The target is a fimbrial biogenesis chaperone from Escherichia coli: MQLAIRSRIKFFFRPAHLKLTPNDAYLKVTWHQEEGRIKAVNPTPYYITYNKIAVDQNKHLTPVEHGGMIPPFSSTVFALKGRTAPASKVSWVIVNDYGGYQQGESVLE

The starting binder is a nanobody, numbered sequentially like the target: QVQLQESGGGLVQPGGSLRLSCAASGSVSSLLFIGWYRQPPGKQREWVATILKDGTLYYADSVKGRFAISRDNAKNTVYLQMNDLKPEDTAVYYCNAYRVWEDSWGQGTQVTVSS

Predicted complex (target, then binder):
Amino acid sequence: MQLAIRSRIKFFFRPAHLKLTPNDAYLKVTWHQEEGRIKAVNPTPYYITYNKIAVDQNKHLTPVEHGGMIPPFSSTVFALKGRTAPASKVSWVIVNDYGGYQQGESVLE
Amino acid sequence: QVQLQESGGGLVQPGGSLRLSCAASGSVSSLLFIGWYRQPPGKQREWVATILKDGTLYYADSVKGRFAISRDNAKNTVYLQMNDLKPEDTAVYYCNAYRVWEDSWGQGTQVTVSS
């Protein structure tokens, strides 16, 4: 969407690429553990797509069976590929709006 | 369990204003976000606005600039200030409180904008 509207308005919009909210959206996702599965809660109006997800269980990484998408204002449950011990972190890789990959970690509650 | 009670609906003329309240009680410390939804007559429920635990706000395009969501943490209440109301804003308005393992819905409050 073109955001540069100038001569009829005393102020104008900033260019949209500096306001890329989808990259910030994955920072709003919360991660929650139950036996054999993890649940990711997306409180944003954006779809968030994960290429990879794994939990750290005492320095052992257990990937989910399948990555996937979390729709807006909802949650997705991801099954783990193996038996689990209590974990405190989840590692992930998302596909950002520019088609690049971005990796990070979140607290697993 | 979280219980939600909406209030503040009513009949208003186009261009008027209403303020809806969503009072939450029970196990409110586990809430992740609260949202307003509406169901127009004969249509599916649609999203209106959301406030996150950290205070971040989101609005549907159709209400941006006219509606404002806010929260009073001391009262565990979320508000929806609706200004410049239009006939298409006529709907039953619901609040939804989202938690990790389940969400809760209020019973709804009717807003009617007569034209």

Every structure and binding effect here is computed, and however plausible, none has been measured.

## Variant 1: L32F

Is complex formation favoured or disfavoured by L32F? Prediction: strongly disfavoured.

In the binder's CDR1, Leu32 rests against the target's Val41. Phenylalanine meets the target's Thr30 and His32 instead, suggesting that the ring is too bulky for leucine's spot. The starting design remains the template, our best so far.

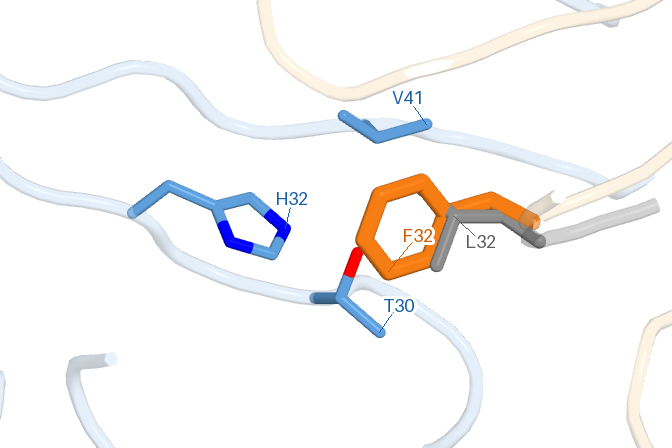
L32F near target Thr30, His32 and Val41, with the old side chain gray, the new one orange and target residues blue. These views use one predicted model apiece and draw its polar contacts as dashes; the text goes by what most predictions agree on, which may be fewer bonds.

## Variant 2: V28I/W101Y/E102D

Does the binder bind better with V28I/W101Y/E102D? Prediction: yes, better.

Tyr101 in CDR3 lies against the target's Glu34 and Lys39, as tryptophan did. Binder positions 28 (CDR1) and 102 (CDR3) make no lasting contact before or after. The contacts don't explain the gain, and no single swap can take credit. All three enter the template.

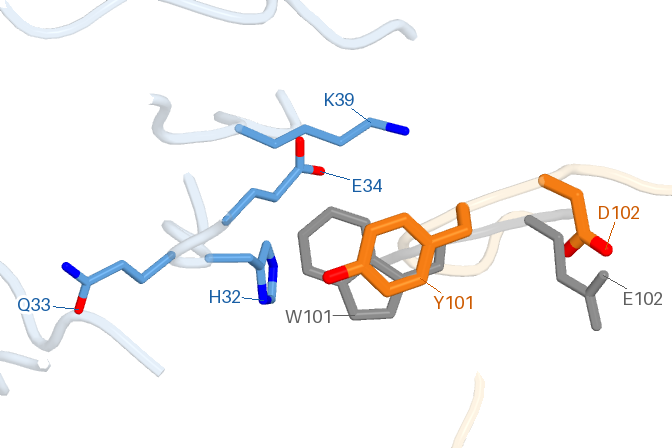
W101Y and E102D with target His32, Gln33, Glu34 and Lys39.

## Variant 3: L52M

Does L52M improve binding? Prediction: no, it makes binding much worse.

Leu52 in CDR2 nestles against the target's Lys28 and Pro43. With methionine, the binder cannot be placed reliably. Both side chains are hydrophobic, so leucine's compact, branched shape probably matters.

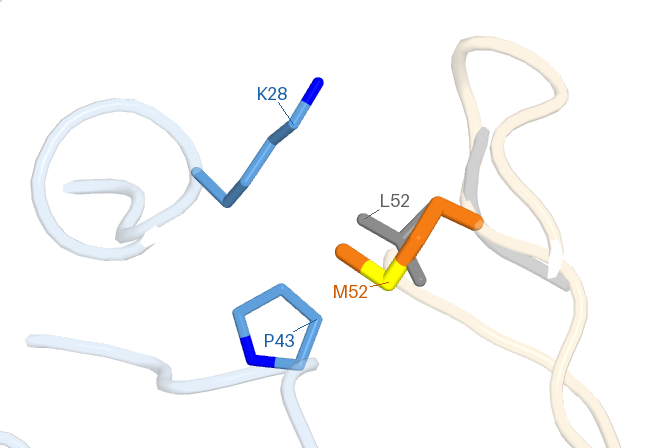
L52M overlaid on the template's pose, by target Lys28 and Pro43.

## Variant 4: T50L

In which direction does T50L push binding? Prediction: sharply downward.

Thr50 in CDR2 touches the target's Phe73, and so does leucine. The contacts alone don't account for the drop, though the larger side chain may crowd a ring that the binder's Phe33 and Trp47 also press against.

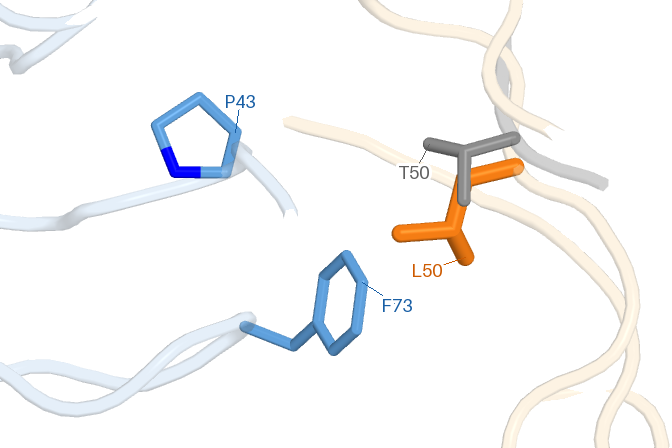
T50L beside target Pro43 and Phe73.

## Variant 5: D103N

With D103N, would the complex be more or less stable? Prediction: more stable.

This CDR3 position has no steady contact with the target as either residue. The swap removes a negative charge while keeping nearly the same shape, so any benefit is presumably indirect. Asn103 joins the template.

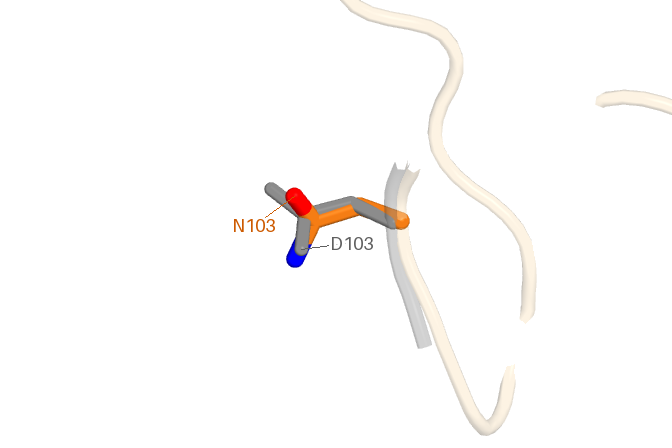
D103N, with no target residue close enough to draw.

## Variant 6: Y98L

Is complex formation favoured or disfavoured by Y98L? Prediction: heavily disfavoured.

Tyr98 in CDR3 packs against the target's Val41 and Ser74 and hydrogen-bonds to both the backbone and side chain of its Ser75. Leucine yields no dependable pose, probably because it offers neither the ring nor the hydroxyl.

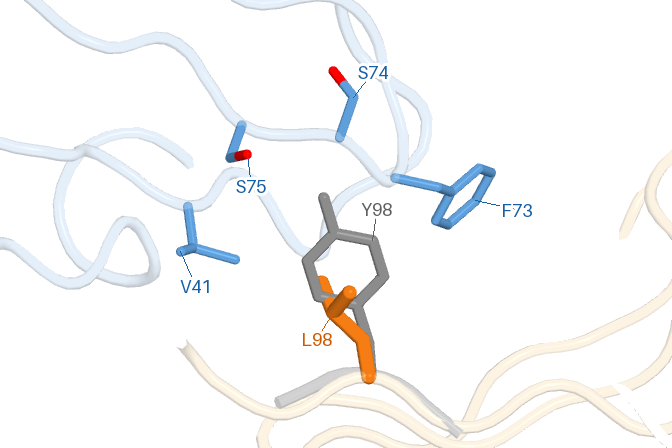
Y98L overlaid on the template's pose, near target Val41, Phe73, Ser74 and Ser75.

## Variant 7: R99G

Does the binder bind better with R99G? Prediction: yes, better.

Neither residue at this CDR3 position holds a contact with the target, but the binder's Tyr101 gains a hydrogen bond to the target's Glu34. Glycine's flexibility may let the loop settle more comfortably. The template takes on Gly99.

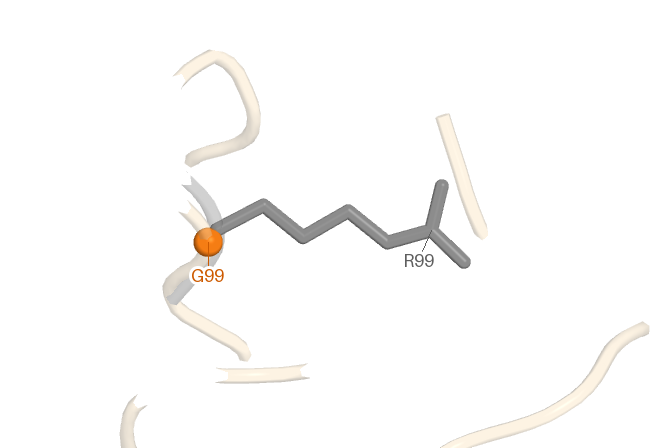
R99G, with no target residue within drawing range.

## Variant 8: L32F/Y58I/Y98V

Does L32F/Y58I/Y98V improve binding? Prediction: no, it makes binding far worse.

Tyr58 in CDR2 normally covers the target's Thr44 and Pro45, the proline being a natural partner for an aromatic ring. Here that ring and Tyr98's are both gone, and the docking becomes uncertain. L32F was already costly alone, so Y58I's share is unknown.

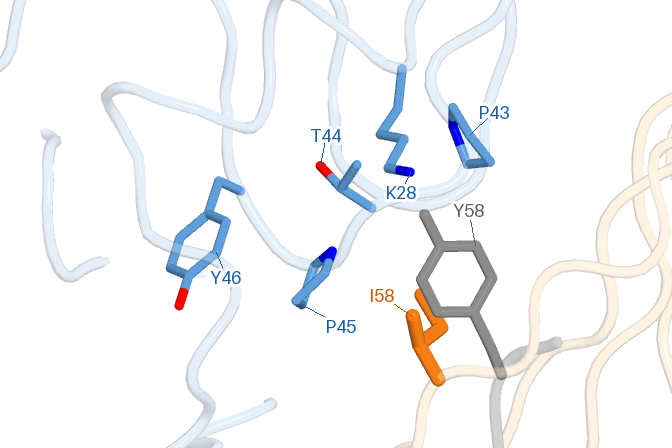
Y58I near target Pro43, Thr44, Pro45 and Tyr46.

## Variant 9: L32I/L52F/V100D

In which direction does L32I/L52F/V100D push binding? Prediction: steeply downward.

Val100 in CDR3 leans on the target's His32, while its backbone hydrogen-bonds to the target's Lys39. This variant puts a charge there and reshapes both leucine contacts. No credible pose emerges, and the swaps can't be separated.

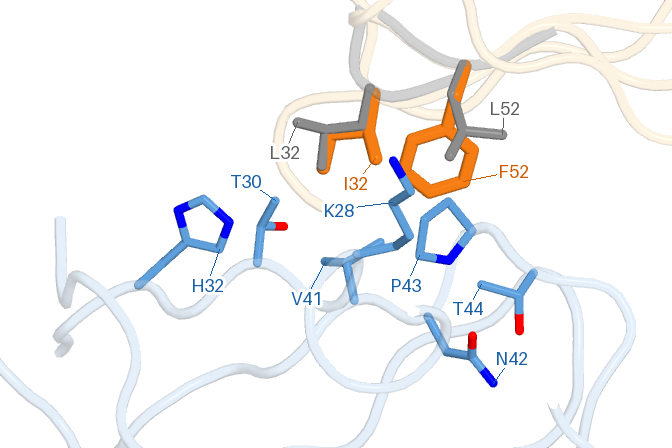
L52F and L32I overlaid on the template's pose, near target Lys28, Val41 and Pro43.

## Variant 10: Y59I

With Y59I, would the complex be more or less stable? Prediction: about equally stable.

Unlike its neighbour Tyr58, this CDR2 residue doesn't engage the target, and neither does isoleucine, which likely explains the tolerance. The template keeps Tyr59.

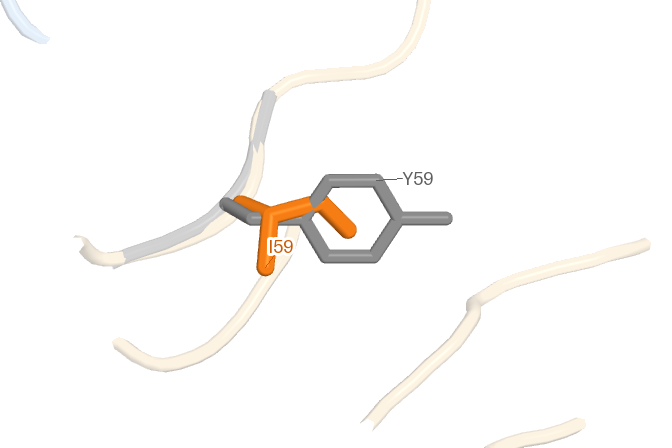
Y59I, with no target residue near enough to show.

## Variant 11: L52F

Is complex formation favoured or disfavoured by L52F alone? Prediction: strongly disfavoured.

As with methionine, replacing Leu52 leaves the binder without a convincing placement. The space by the target's Lys28 and Pro43 seems to suit leucine's shape, and extra hydrophobic bulk is no substitute.

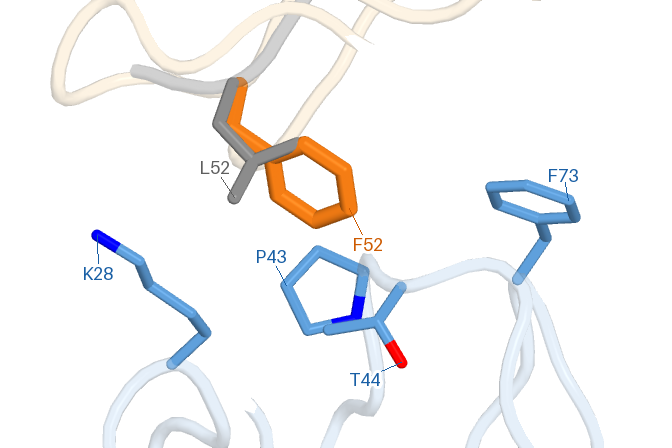
L52F overlaid on the template's pose, by target Lys28, Pro43, Thr44 and Phe73.

## Variant 12: D54L

Does the binder bind better with D54L? Prediction: no, much worse.

Asp54 in CDR2 forms a salt bridge with the target's Lys28. Leucine is similar in size but uncharged, and the modelled complex is no longer well defined. That points to the negative charge as the important feature.

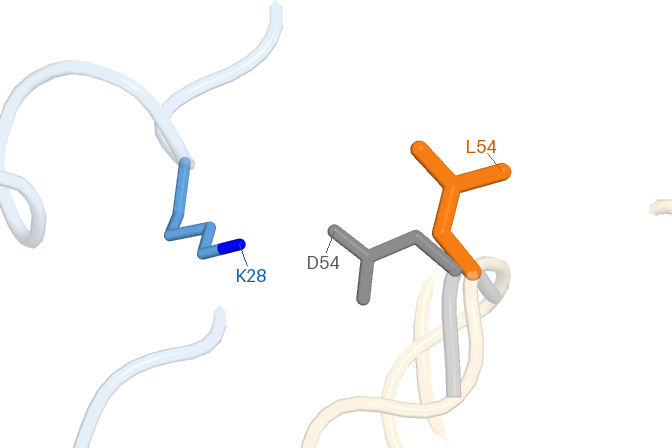
D54L overlaid on the template's pose, next to target Lys28.

## Variant 13: L32I/D54G/Y98I

Does L32I/D54G/Y98I improve binding? Prediction: no, it weakens binding greatly.

The binder gives up the groups that bond to the target's Ser75 and form the salt bridge with its Lys28, and changes shape beside its Val41. No trustworthy pose results. Either of the first two losses might suffice, so this says little about Ile32.

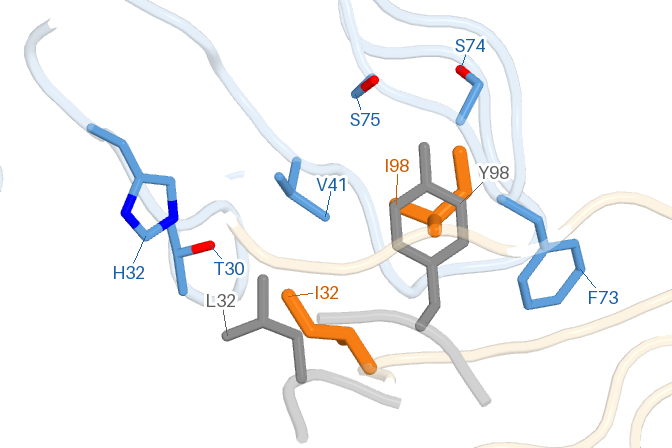
Y98I and L32I with target His32, Val41, Ser74 and Ser75.

## Variant 14: D54H

In which direction does D54H push binding? Prediction: far downward.

Histidine makes no stable contact where Asp54 paired with the target's Lys28. The binder's Thr56 also loses its hydrogen bond and packing with that lysine, and its framework Asp61 loses a salt bridge to the target's Lys19. Asp54 appears to anchor this whole side of the interface.

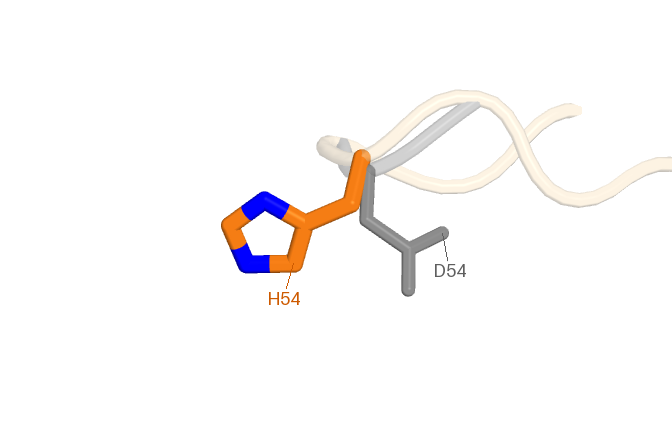
D54H with the old binder overlaid on the new pose, and no target residue close enough to draw.

## Variant 15: V100T

With V100T, would the complex be more or less stable? Prediction: less stable.

Threonine keeps valine's packing on the target's His32 and the backbone bond to its Lys39. Elsewhere, the binder's Phe33 picks up the target's Val41, while Tyr101 loses its hydrogen bond to the target's Glu34. Trading a methyl for a hydroxyl may be unwelcome in a packed spot.

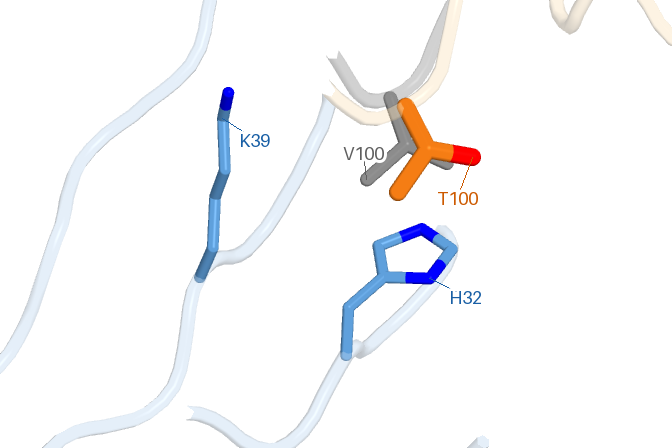
V100T beside target His32 and Lys39.

## Variant 16: Y101H

Is complex formation favoured or disfavoured by Y101H? Prediction: neither; it is essentially unaffected.

The shorter histidine only grazes the target's Glu34, to which tyrosine hydrogen-bonds. That bond therefore seems dispensable, and is unlikely to explain the R99G or V100T results by itself. Tyr101 stays in the template.

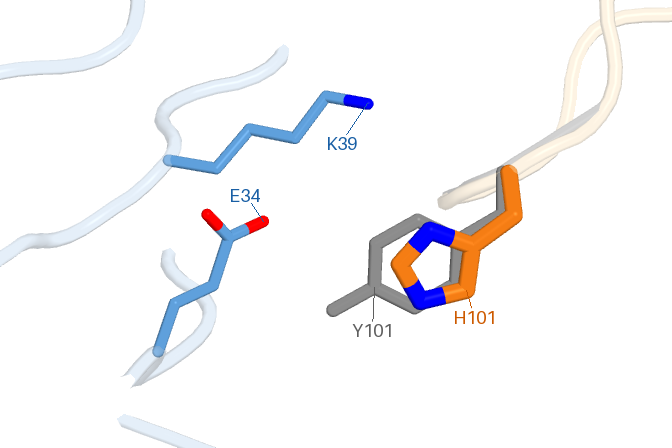
Y101H near target Glu34 and Lys39.

## Variant 17: F33K

Does the binder bind better with F33K? Prediction: no, far worse.

Phe33 in CDR1 sits against the target's Pro43 and Phe73. With lysine, no clear binding mode is found, plausibly because a flexible, charged chain is a poor match for two nonpolar rings.

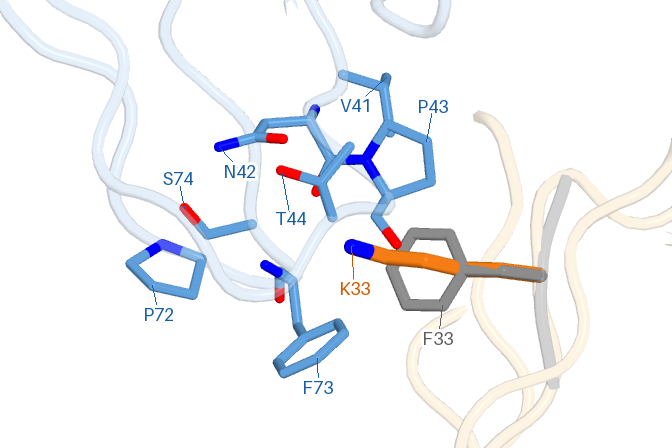
F33K overlaid on the template's pose, near target Val41, Pro43 and Phe73.

## Variant 18: F33M/Y58W/V100T

Does F33M/Y58W/V100T improve binding? Prediction: no, it makes binding much worse.

The binder loses a ring at the target's Pro43 and Phe73 and gains a bigger one at its Thr44 and Pro45, and the pose becomes unreliable. V100T alone costs less, so the other swaps probably add to the damage, though their shares are unknown.

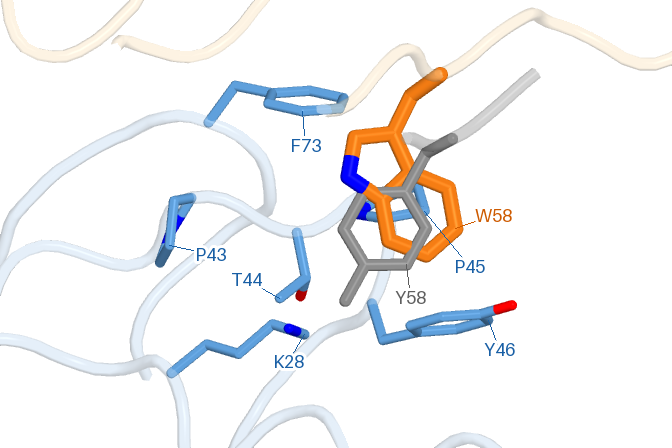
Y58W near target Pro43, Thr44, Pro45 and Phe73.

## Variant 19: L52E/D54S/Y98K

In which direction does L52E/D54S/Y98K push binding? Prediction: sharply downward.

Charges replace the packing residues Leu52 and Tyr98, and serine removes Asp54's salt bridge. Glu52 might in principle pair with the target's Lys28, but no convincing complex appears. All three positions were sensitive individually, so blame can't be assigned to one.

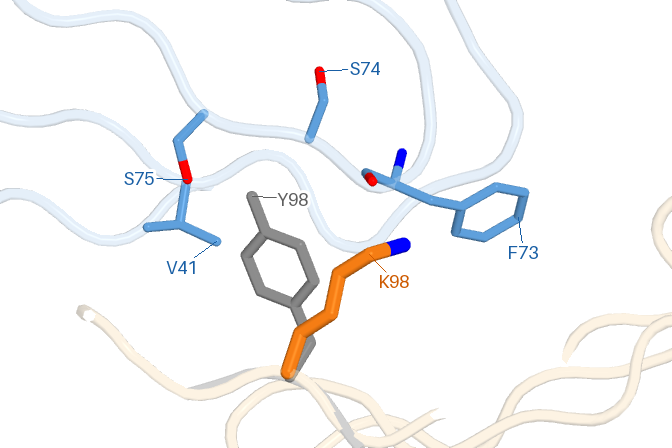
Y98K overlaid on the template's pose, near target Val41, Phe73, Ser74 and Ser75.

## What this target wants

The best design carries V28I/R99G/W101Y/E102D/D103N: QVQLQESGGGLVQPGGSLRLSCAASGSISSLLFIGWYRQPPGKQREWVATILKDGTLYYADSVKGRFAISRDNAKNTVYLQMNDLKPEDTAVYYCNAYGVYDNSWGQGTQVTVSS

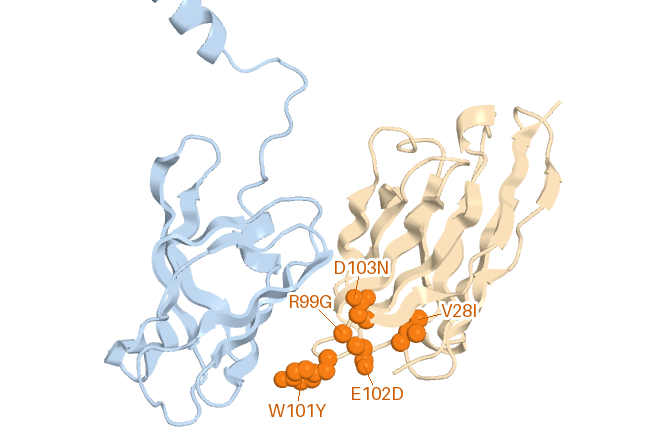
The final complex, with the target pale blue, the binder pale orange and side chains that differ from the start as orange spheres.

This design is predicted to bind far better than the start, with a confidently modelled interface. The gains come from variants that leave the central contacts intact and change mostly CDR3 residues that don't touch the target.

The predictions favour a closely fitted nonpolar core. Around the target's Pro43 and Phe73, that means the binder's aromatic Phe33, small Thr50 and branched Leu52. Its Leu32 suits the target's Val41, and its Val100 suits the target's His32. The binder's Trp47 and Tyr58 both pack on the target's Pro45, though neither was tested alone.

They also favour two polar anchors on the binder: a negative charge at 54 for the target's Lys28, backed by Thr56, and tyrosine at 98 for the target's Ser75. Binder positions 59 and 101 look more forgiving.

The changes to avoid, going by these predictions, are added bulk at binder positions 32 and 50, any reshaping of Leu52, a positive charge at 33, polarity at 100, and the loss of either anchor.